The target was aspartate 1-decarboxylase from Clostridiales Family XVII. Incertae Sedis, an enzyme that makes β-alanine for pantothenate synthesis.

Target sequence: MLRQLLKSKIHRATVTEANLNYVGSLTLGYSLCEAADIWPHEFVHITNINTGIHWVTYVIRDEENEGSVCLNGTAARHFHPGDPVIIMAYGLFSDDEAHSGHRPYFVYVDPDNRITNVRHGEEPFSFPPSP

Starting minibinder, 94 residues: GPSKEEIIEMLSKKLVRFKKRAVDLVQMKKNIRKQIKDLKRQIVEAEAQGGEEGEARAADLKYNRAFLKELLQKLKRRHTRVLIIIAIIKILLQ

The two are predicted to dock like this:
Amino acid sequence: MLRQLLKSKIHRATVTEANLNYVGSLTLGYSLCEAADIWPHEFVHITNINTGIHWVTYVIRDEENEGSVCLNGTAARHFHPGDPVIIMAYGLFSDDEAHSGHRPYFVYVDPDNRITNVRHGEEPFSFPPSP
Amino acid sequence: GPSKEEIIEMLSKKLVRFKKRAVDLVQMKKNIRKQIKDLKRQIVEAEAQGGEEGEARAADLKYNRAFLKELLQKLKRRHTRVLIIIAIIKILLQ
């Protein structure tokens, strides 16, 4: 059986742009995609920490910027530059993969969306690491 | 086509963007190197603990270190490409 499990999470990234008139998508910086193992066109969930809004869209990888977090289309009504967000990618894993101790990657960033830490797995009741 | 002034403006804006990209890449490489160094210490500690628990923890830490080493190589390659582009832009603006 395939189970949908968290593959990776980018914790408290900062929205850099919101473009109402562009086609709906998340433009995501090159380094963020690489660290979180997120491919172009991949399905992602985004939560606005300030408002609790949850959004689902696909990724356009920004080939020219390392830390872009740009909400395009109608998502721009709910996400504004400076907002802290959580970006989550999920995958389909076999029962064998799930039972063999699947551990997602957690990507932490500074306010400029520079990667500060990547953890394999998350301890219960954990806090993000200091910058 | 675009005027000389328009080309200079476009190249100047691109230079600013790529310089910021280079700064970001330098900082990210520094952060990942620090984490790899910390993982090396943690692996030594897990191996010293021994037993099945110590060996399992060490294996998990080594897996994460391998991922970070690959990420560091990607950041290095991209930083080199960014620096080359910066140099080219500076020549074109002379």

The site on the target combined a helix carrying Tyr30, Ser31, Glu34 and Ala35, an acidic loop from Glu63 to Glu66, and a loop and strand running from Arg114 to His120, with Arg103 and Tyr105 nearby. The binder's first helix ran from the acidic loop to the strand, while its second covered the strand's far end and the target helix. All structures and effects described here were computed rather than measured, with each outcome resting on how a predicted interface scored. Each variant was compared with the parent sequence, meaning the best design up to that point.

Step 1 was L25A, at a first-helix leucine that lay against target Glu66. The modelled interface deteriorated sharply. Ala25 kept no stable contact with the target, and binder Arg21 and Arg78 also lost their packing against Glu66. The leucine's bulk probably helped organize this cluster around the glutamate.

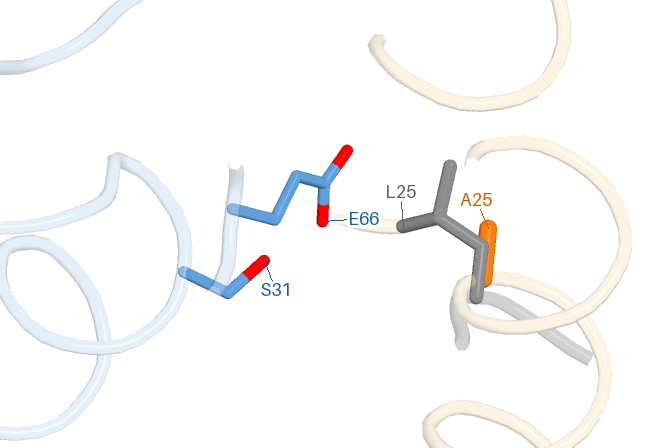
L25A near target Ser31 and Glu66, with the old side chain in gray, the new one in orange and target residues in blue. Dashes in these pictures mark polar contacts in a single prediction; the description keeps to bonds found in a majority of the models.

Step 2, R78H, replaced a second-helix arginine that touched target Tyr30, hydrogen-bonded to Ser31 and formed a salt bridge with Glu66. The variant scored below the parent sequence. His78 still met Tyr30 and hydrogen-bonded to Glu66, but the salt bridge and the bond to Ser31 were gone, suggesting that arginine's charge and reach both mattered.

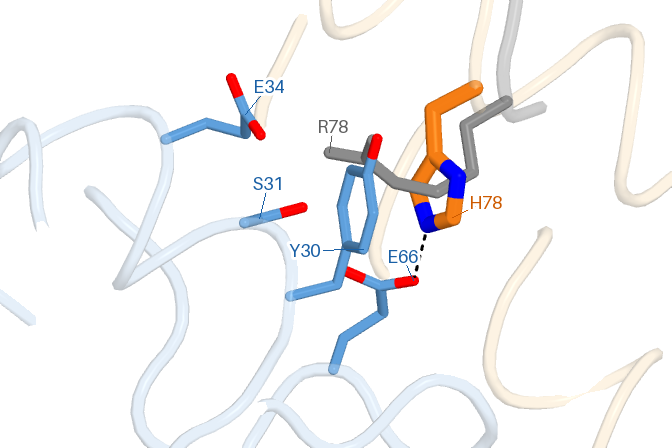
R78H with target Tyr30, Ser31, Glu34 and Glu66.

Step 3 introduced L71F in the second helix, where the leucine rested on target Glu34 and Ala35. The modelled interface improved, and this variant became the parent sequence. Phe71 kept Ala35 and reached Ile115 and Val118, so the larger ring appeared to fill a hydrophobic patch between the target's helix and strand. Among other shifts, binder Asp60 changed its salt-bridge partner from target Arg103 to Arg119.

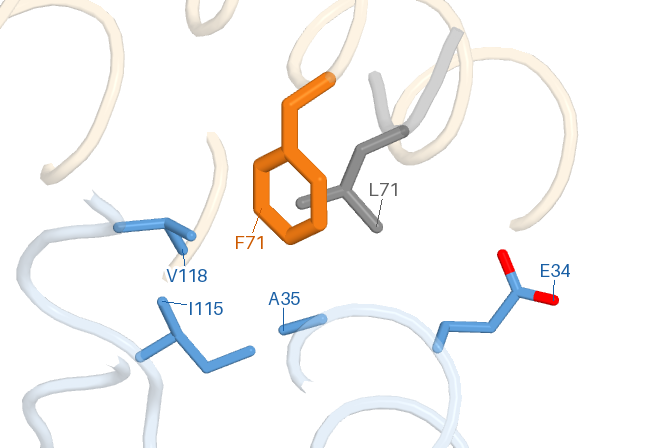
L71F with target Glu34, Ala35, Ile115 and Val118.

Step 4, L25I, returned to the leucine beside target Glu66. The variant scored level with the parent sequence and was not kept. Ile25 preserved the contact. Set against the alanine result, this suggested that the position needed a sizeable aliphatic side chain but tolerated different branching.

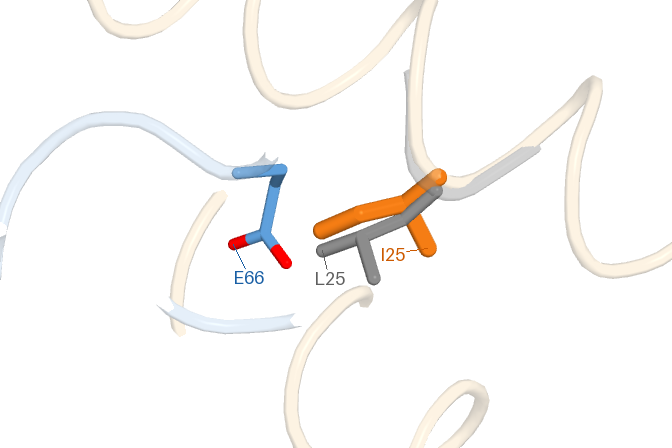
L25I with target Glu66.

In step 5, I32H changed a first-helix isoleucine that only grazed target Ile115, Thr116 and Asn117. The variant was predicted to bind much more weakly. It could not be placed reliably on the target, so no contacts were available to explain the loss. A polar ring may have fitted poorly where the binder's hydrophobic core met the interface.

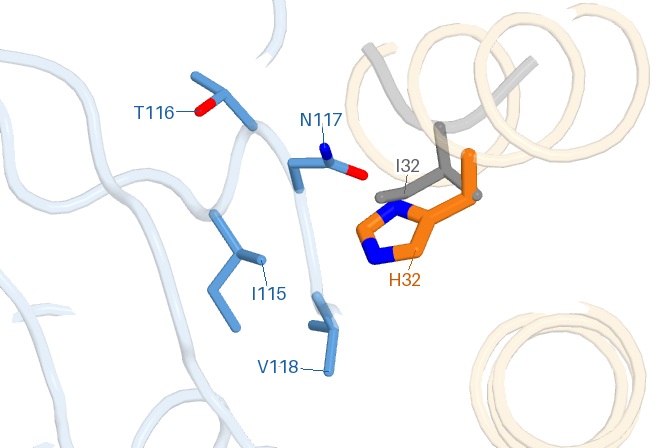
I32H with target Ile115, Thr116, Asn117 and Val118.

Step 6, D24R, reversed the charge of a first-helix aspartate that formed a salt bridge with target Arg114 and touched Glu66. It scored far below the parent sequence, and the prediction gave no dependable binding arrangement. A likely cause was that attraction to Arg114 had become repulsion between two long, positive side chains.

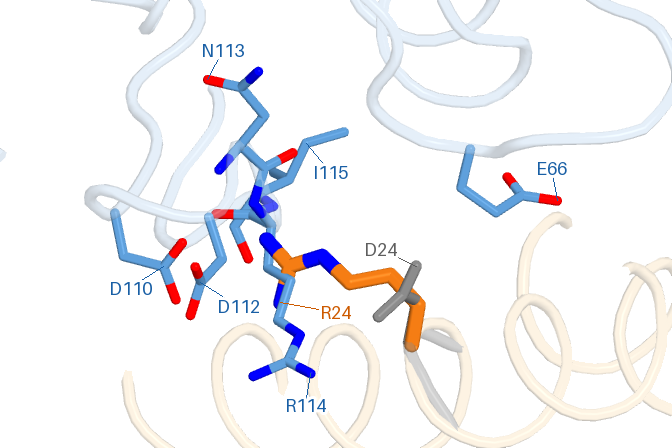
D24R laid onto the earlier design's pose, with target Glu66, Asp110, Asp112, Asn113, Arg114 and Ile115.

Step 7 made F67I in the second helix, where the ring contacted target Tyr105, Val118 and His120. Predicted binding was essentially unchanged, and the phenylalanine stayed. Ile67 retained only His120, while binder Phe71 gained contact with target Glu34 and binder Arg78 with target Glu66. Those adjustments may have offset the lost packing.

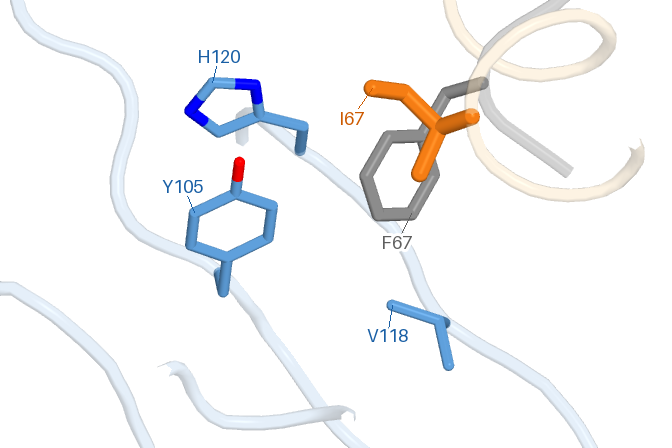
F67I with target Tyr105, Val118 and His120.

Step 8, K74M, removed the charge from a second-helix lysine that by then only brushed target Glu34. The modelled interface deteriorated. Met74 packed against Glu34, but binder Arg78 lost its salt bridge to that residue, and binder Phe18 and Asp24 lost contacts with the acidic loop. A positive charge probably suited this acidic surface better than added nonpolar contact did.

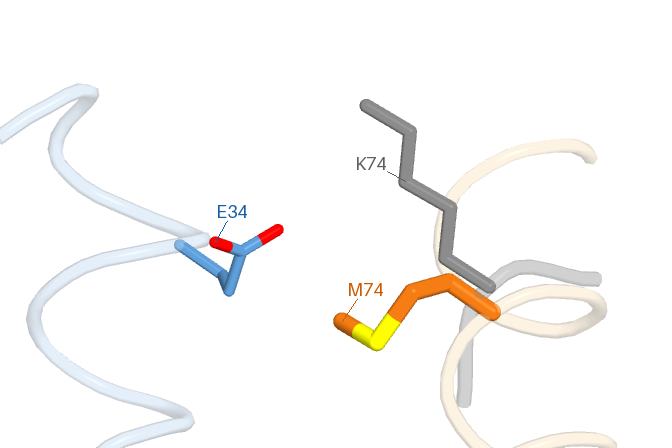
K74M with target Glu34.

Step 9 tested N64L, at a second-helix asparagine that touched target Arg119 and hydrogen-bonded to the backbone of His120. The variant scored about the same, leaving the parent sequence in place. Leu64 settled against target Tyr105 and His120, and binder Asp60 returned to target Arg103. Hydrophobic packing seemed to replace the hydrogen bond at roughly equal value.

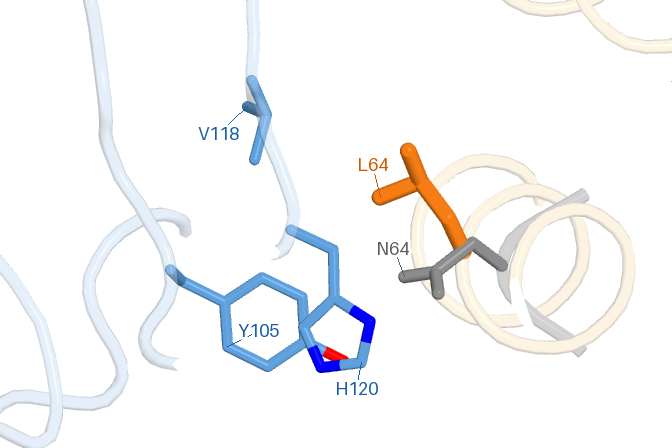
N64L with the old binder laid onto the new pose, showing target Tyr105, Val118 and His120.

Step 10 was M28F, at a first-helix methionine nestled among target Ser31, Glu66, Arg114 and Ile115. Predicted binding became far weaker. Phe28 retained only Ser31 and Ile115, and binder Lys14, Phe18 and Arg21 each lost a contact with the acidic loop. The rigid ring probably could not follow the space that flexible methionine filled, and so displaced the helix.

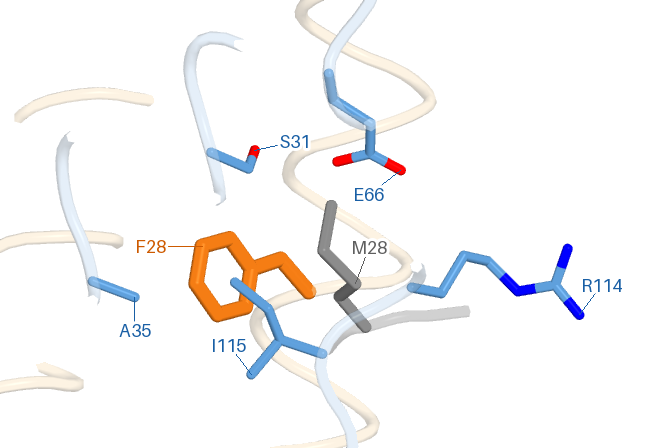
M28F with target Ser31, Ala35, Glu66, Arg114 and Ile115.

In step 11, V23Q altered a first-helix valine that lay just within reach of target Arg114. The modelled interface neither improved nor deteriorated appreciably, and the substitution was dropped. Gln23 made no lasting target contact, as expected for a position at the margin of the site.

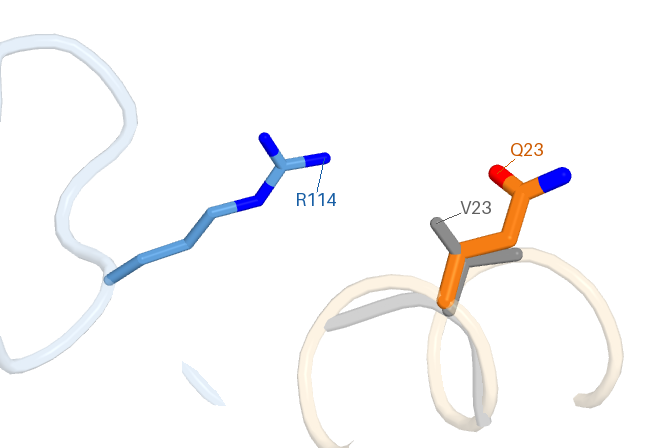
V23Q with target Arg114.

Step 12, Q27W, enlarged a first-helix residue that leaned on target Arg114. It scored on a par with the parent sequence, which was retained. Trp27 touched the same arginine and found no further partner, so its extra surface apparently went unused.

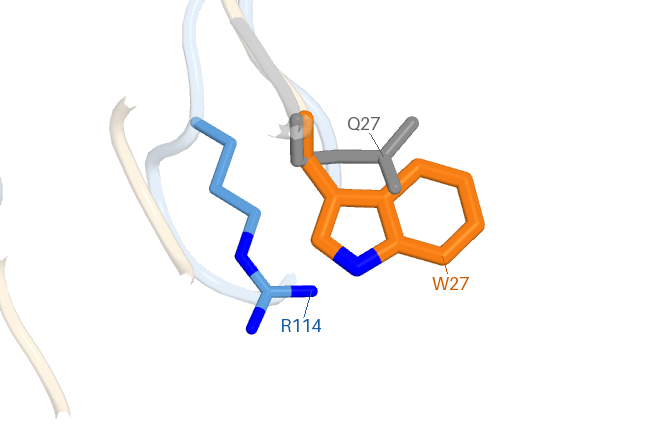
Q27W with target Arg114.

Step 13, Q35N, shortened a first-helix glutamine that contacted target Asn117. Predicted binding held steady, and the glutamine remained. Asn35 kept that contact and added a hydrogen bond to the backbone of target Thr116. Such a bond may have brought little because it only replaced bonds to water.

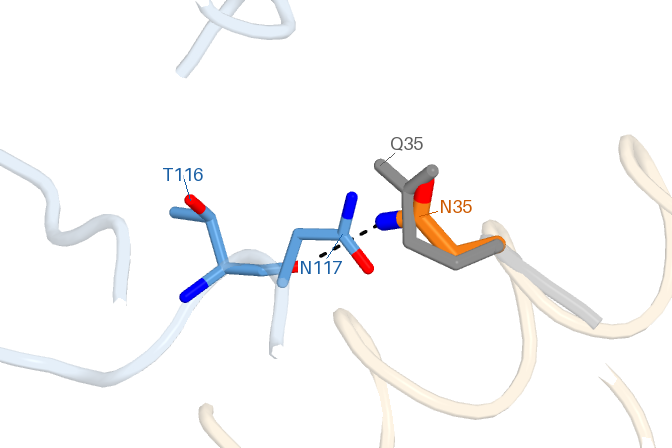
Q35N with target Thr116 and Asn117.

Step 14 made R21S in the first helix, where the arginine hydrogen-bonded to the backbone of target Glu63 and lay against Glu66 in a salt bridge. The variant was predicted to bind more tightly and became the parent sequence, now carrying L71F/R21S. Ser21 hydrogen-bonded to Glu66. Binder Arg78 took over the bond to the Glu63 backbone and packed against Glu66, giving up its salt bridge to target Glu34, while binder Phe18 also reached Glu63. The small serine plausibly relieved crowding between two arginines at the same loop.

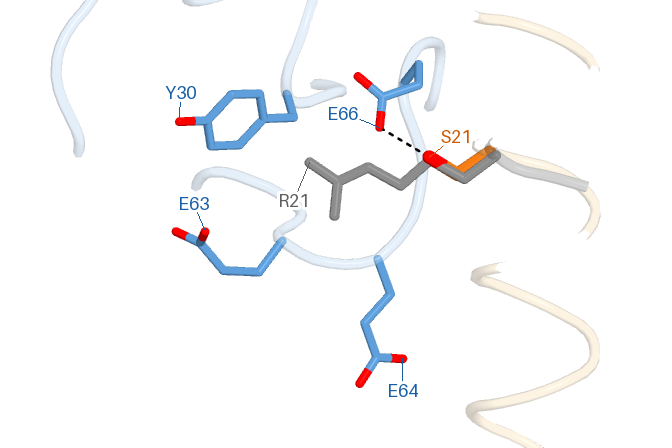
R21S with target Tyr30, Glu63, Glu64 and Glu66.

Step 15, N31T, replaced a first-helix asparagine that hydrogen-bonded to the backbone of target Ile115 and touched Thr116. The variant scored much like the parent sequence and was not adopted. Thr31 kept the Thr116 contact without the hydrogen bond. Binder Gln35 meanwhile bonded to the backbone of Thr116, which may have compensated.

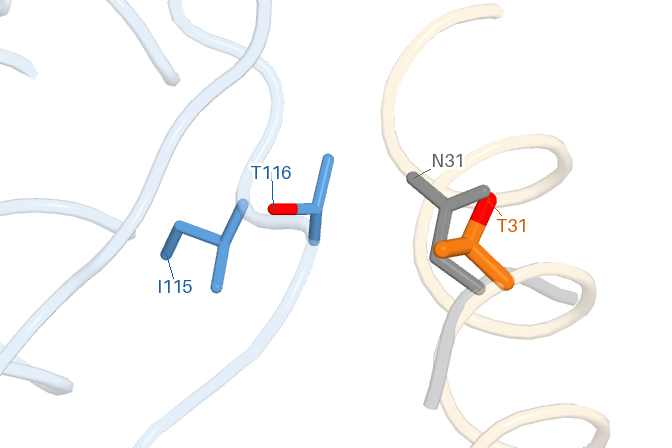
N31T with target Ile115 and Thr116.

Step 16 was Q27N, shortening the glutamine next to target Arg114. There was no clear change in predicted binding, and the parent sequence stood. Asn27 still reached Arg114, although binder Phe18 lost contact with target Glu63. With asparagine, glutamine and tryptophan scoring alike, size seemed to matter little here.

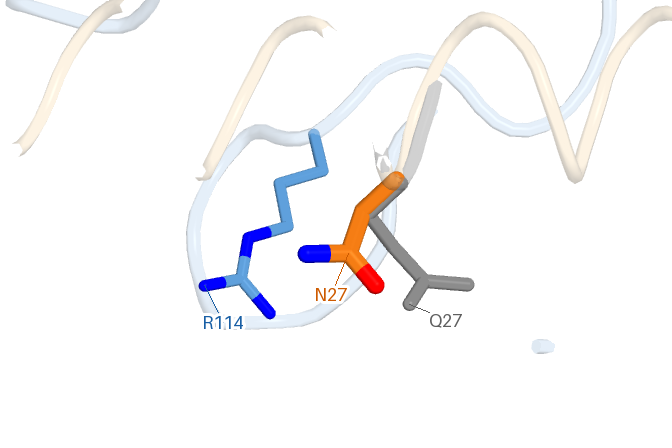
Q27N with target Arg114.

The best design of the series was R21S/L71F, which scored far above the starting design and had a confidently predicted interface.

Final sequence: GPSKEEIIEMLSKKLVRFKKSAVDLVQMKKNIRKQIKDLKRQIVEAEAQGGEEGEARAADLKYNRAFLKEFLQKLKRRHTRVLIIIAIIKILLQ

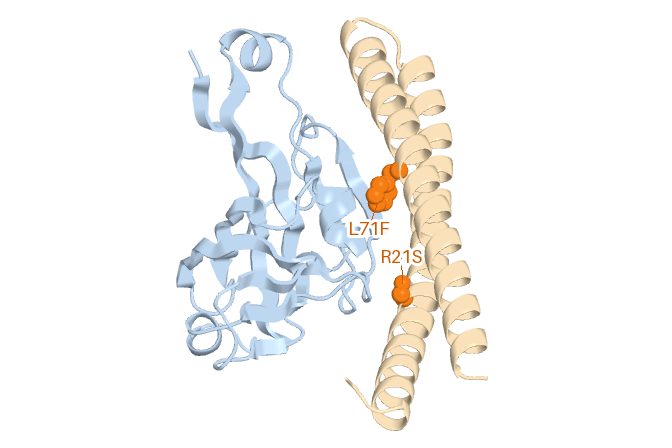
The whole final complex, with the target in pale blue, the binder in pale orange and the side chains changed by R21S/L71F as orange spheres.

Taken together, the predictions favored a binder with a closely fitted hydrophobic center. This meant an aromatic ring at binder position 71 to span target Ala35, Ile115 and Val118, a flexible methionine at 28 among target Ser31, Glu66, Arg114 and Ile115, leucine or isoleucine at 25 against target Glu66, and isoleucine retained at 32. Around that center they favored complementary charges, with binder Asp24 near target Arg114, binder Lys74 near target Glu34 and binder Arg78 reaching the acidic loop. At binder position 21, a small hydrogen-bonding serine did better than another arginine. Binder positions 23, 27, 31, 35, 64 and 67 accepted the alternatives tried without a clear gain. The changes to avoid, according to the predictions, were trimming position 25 to alanine, placing a rigid ring at 28 or histidine at 32, reversing the charge at 24, and giving up the positive charge at 74 or 78.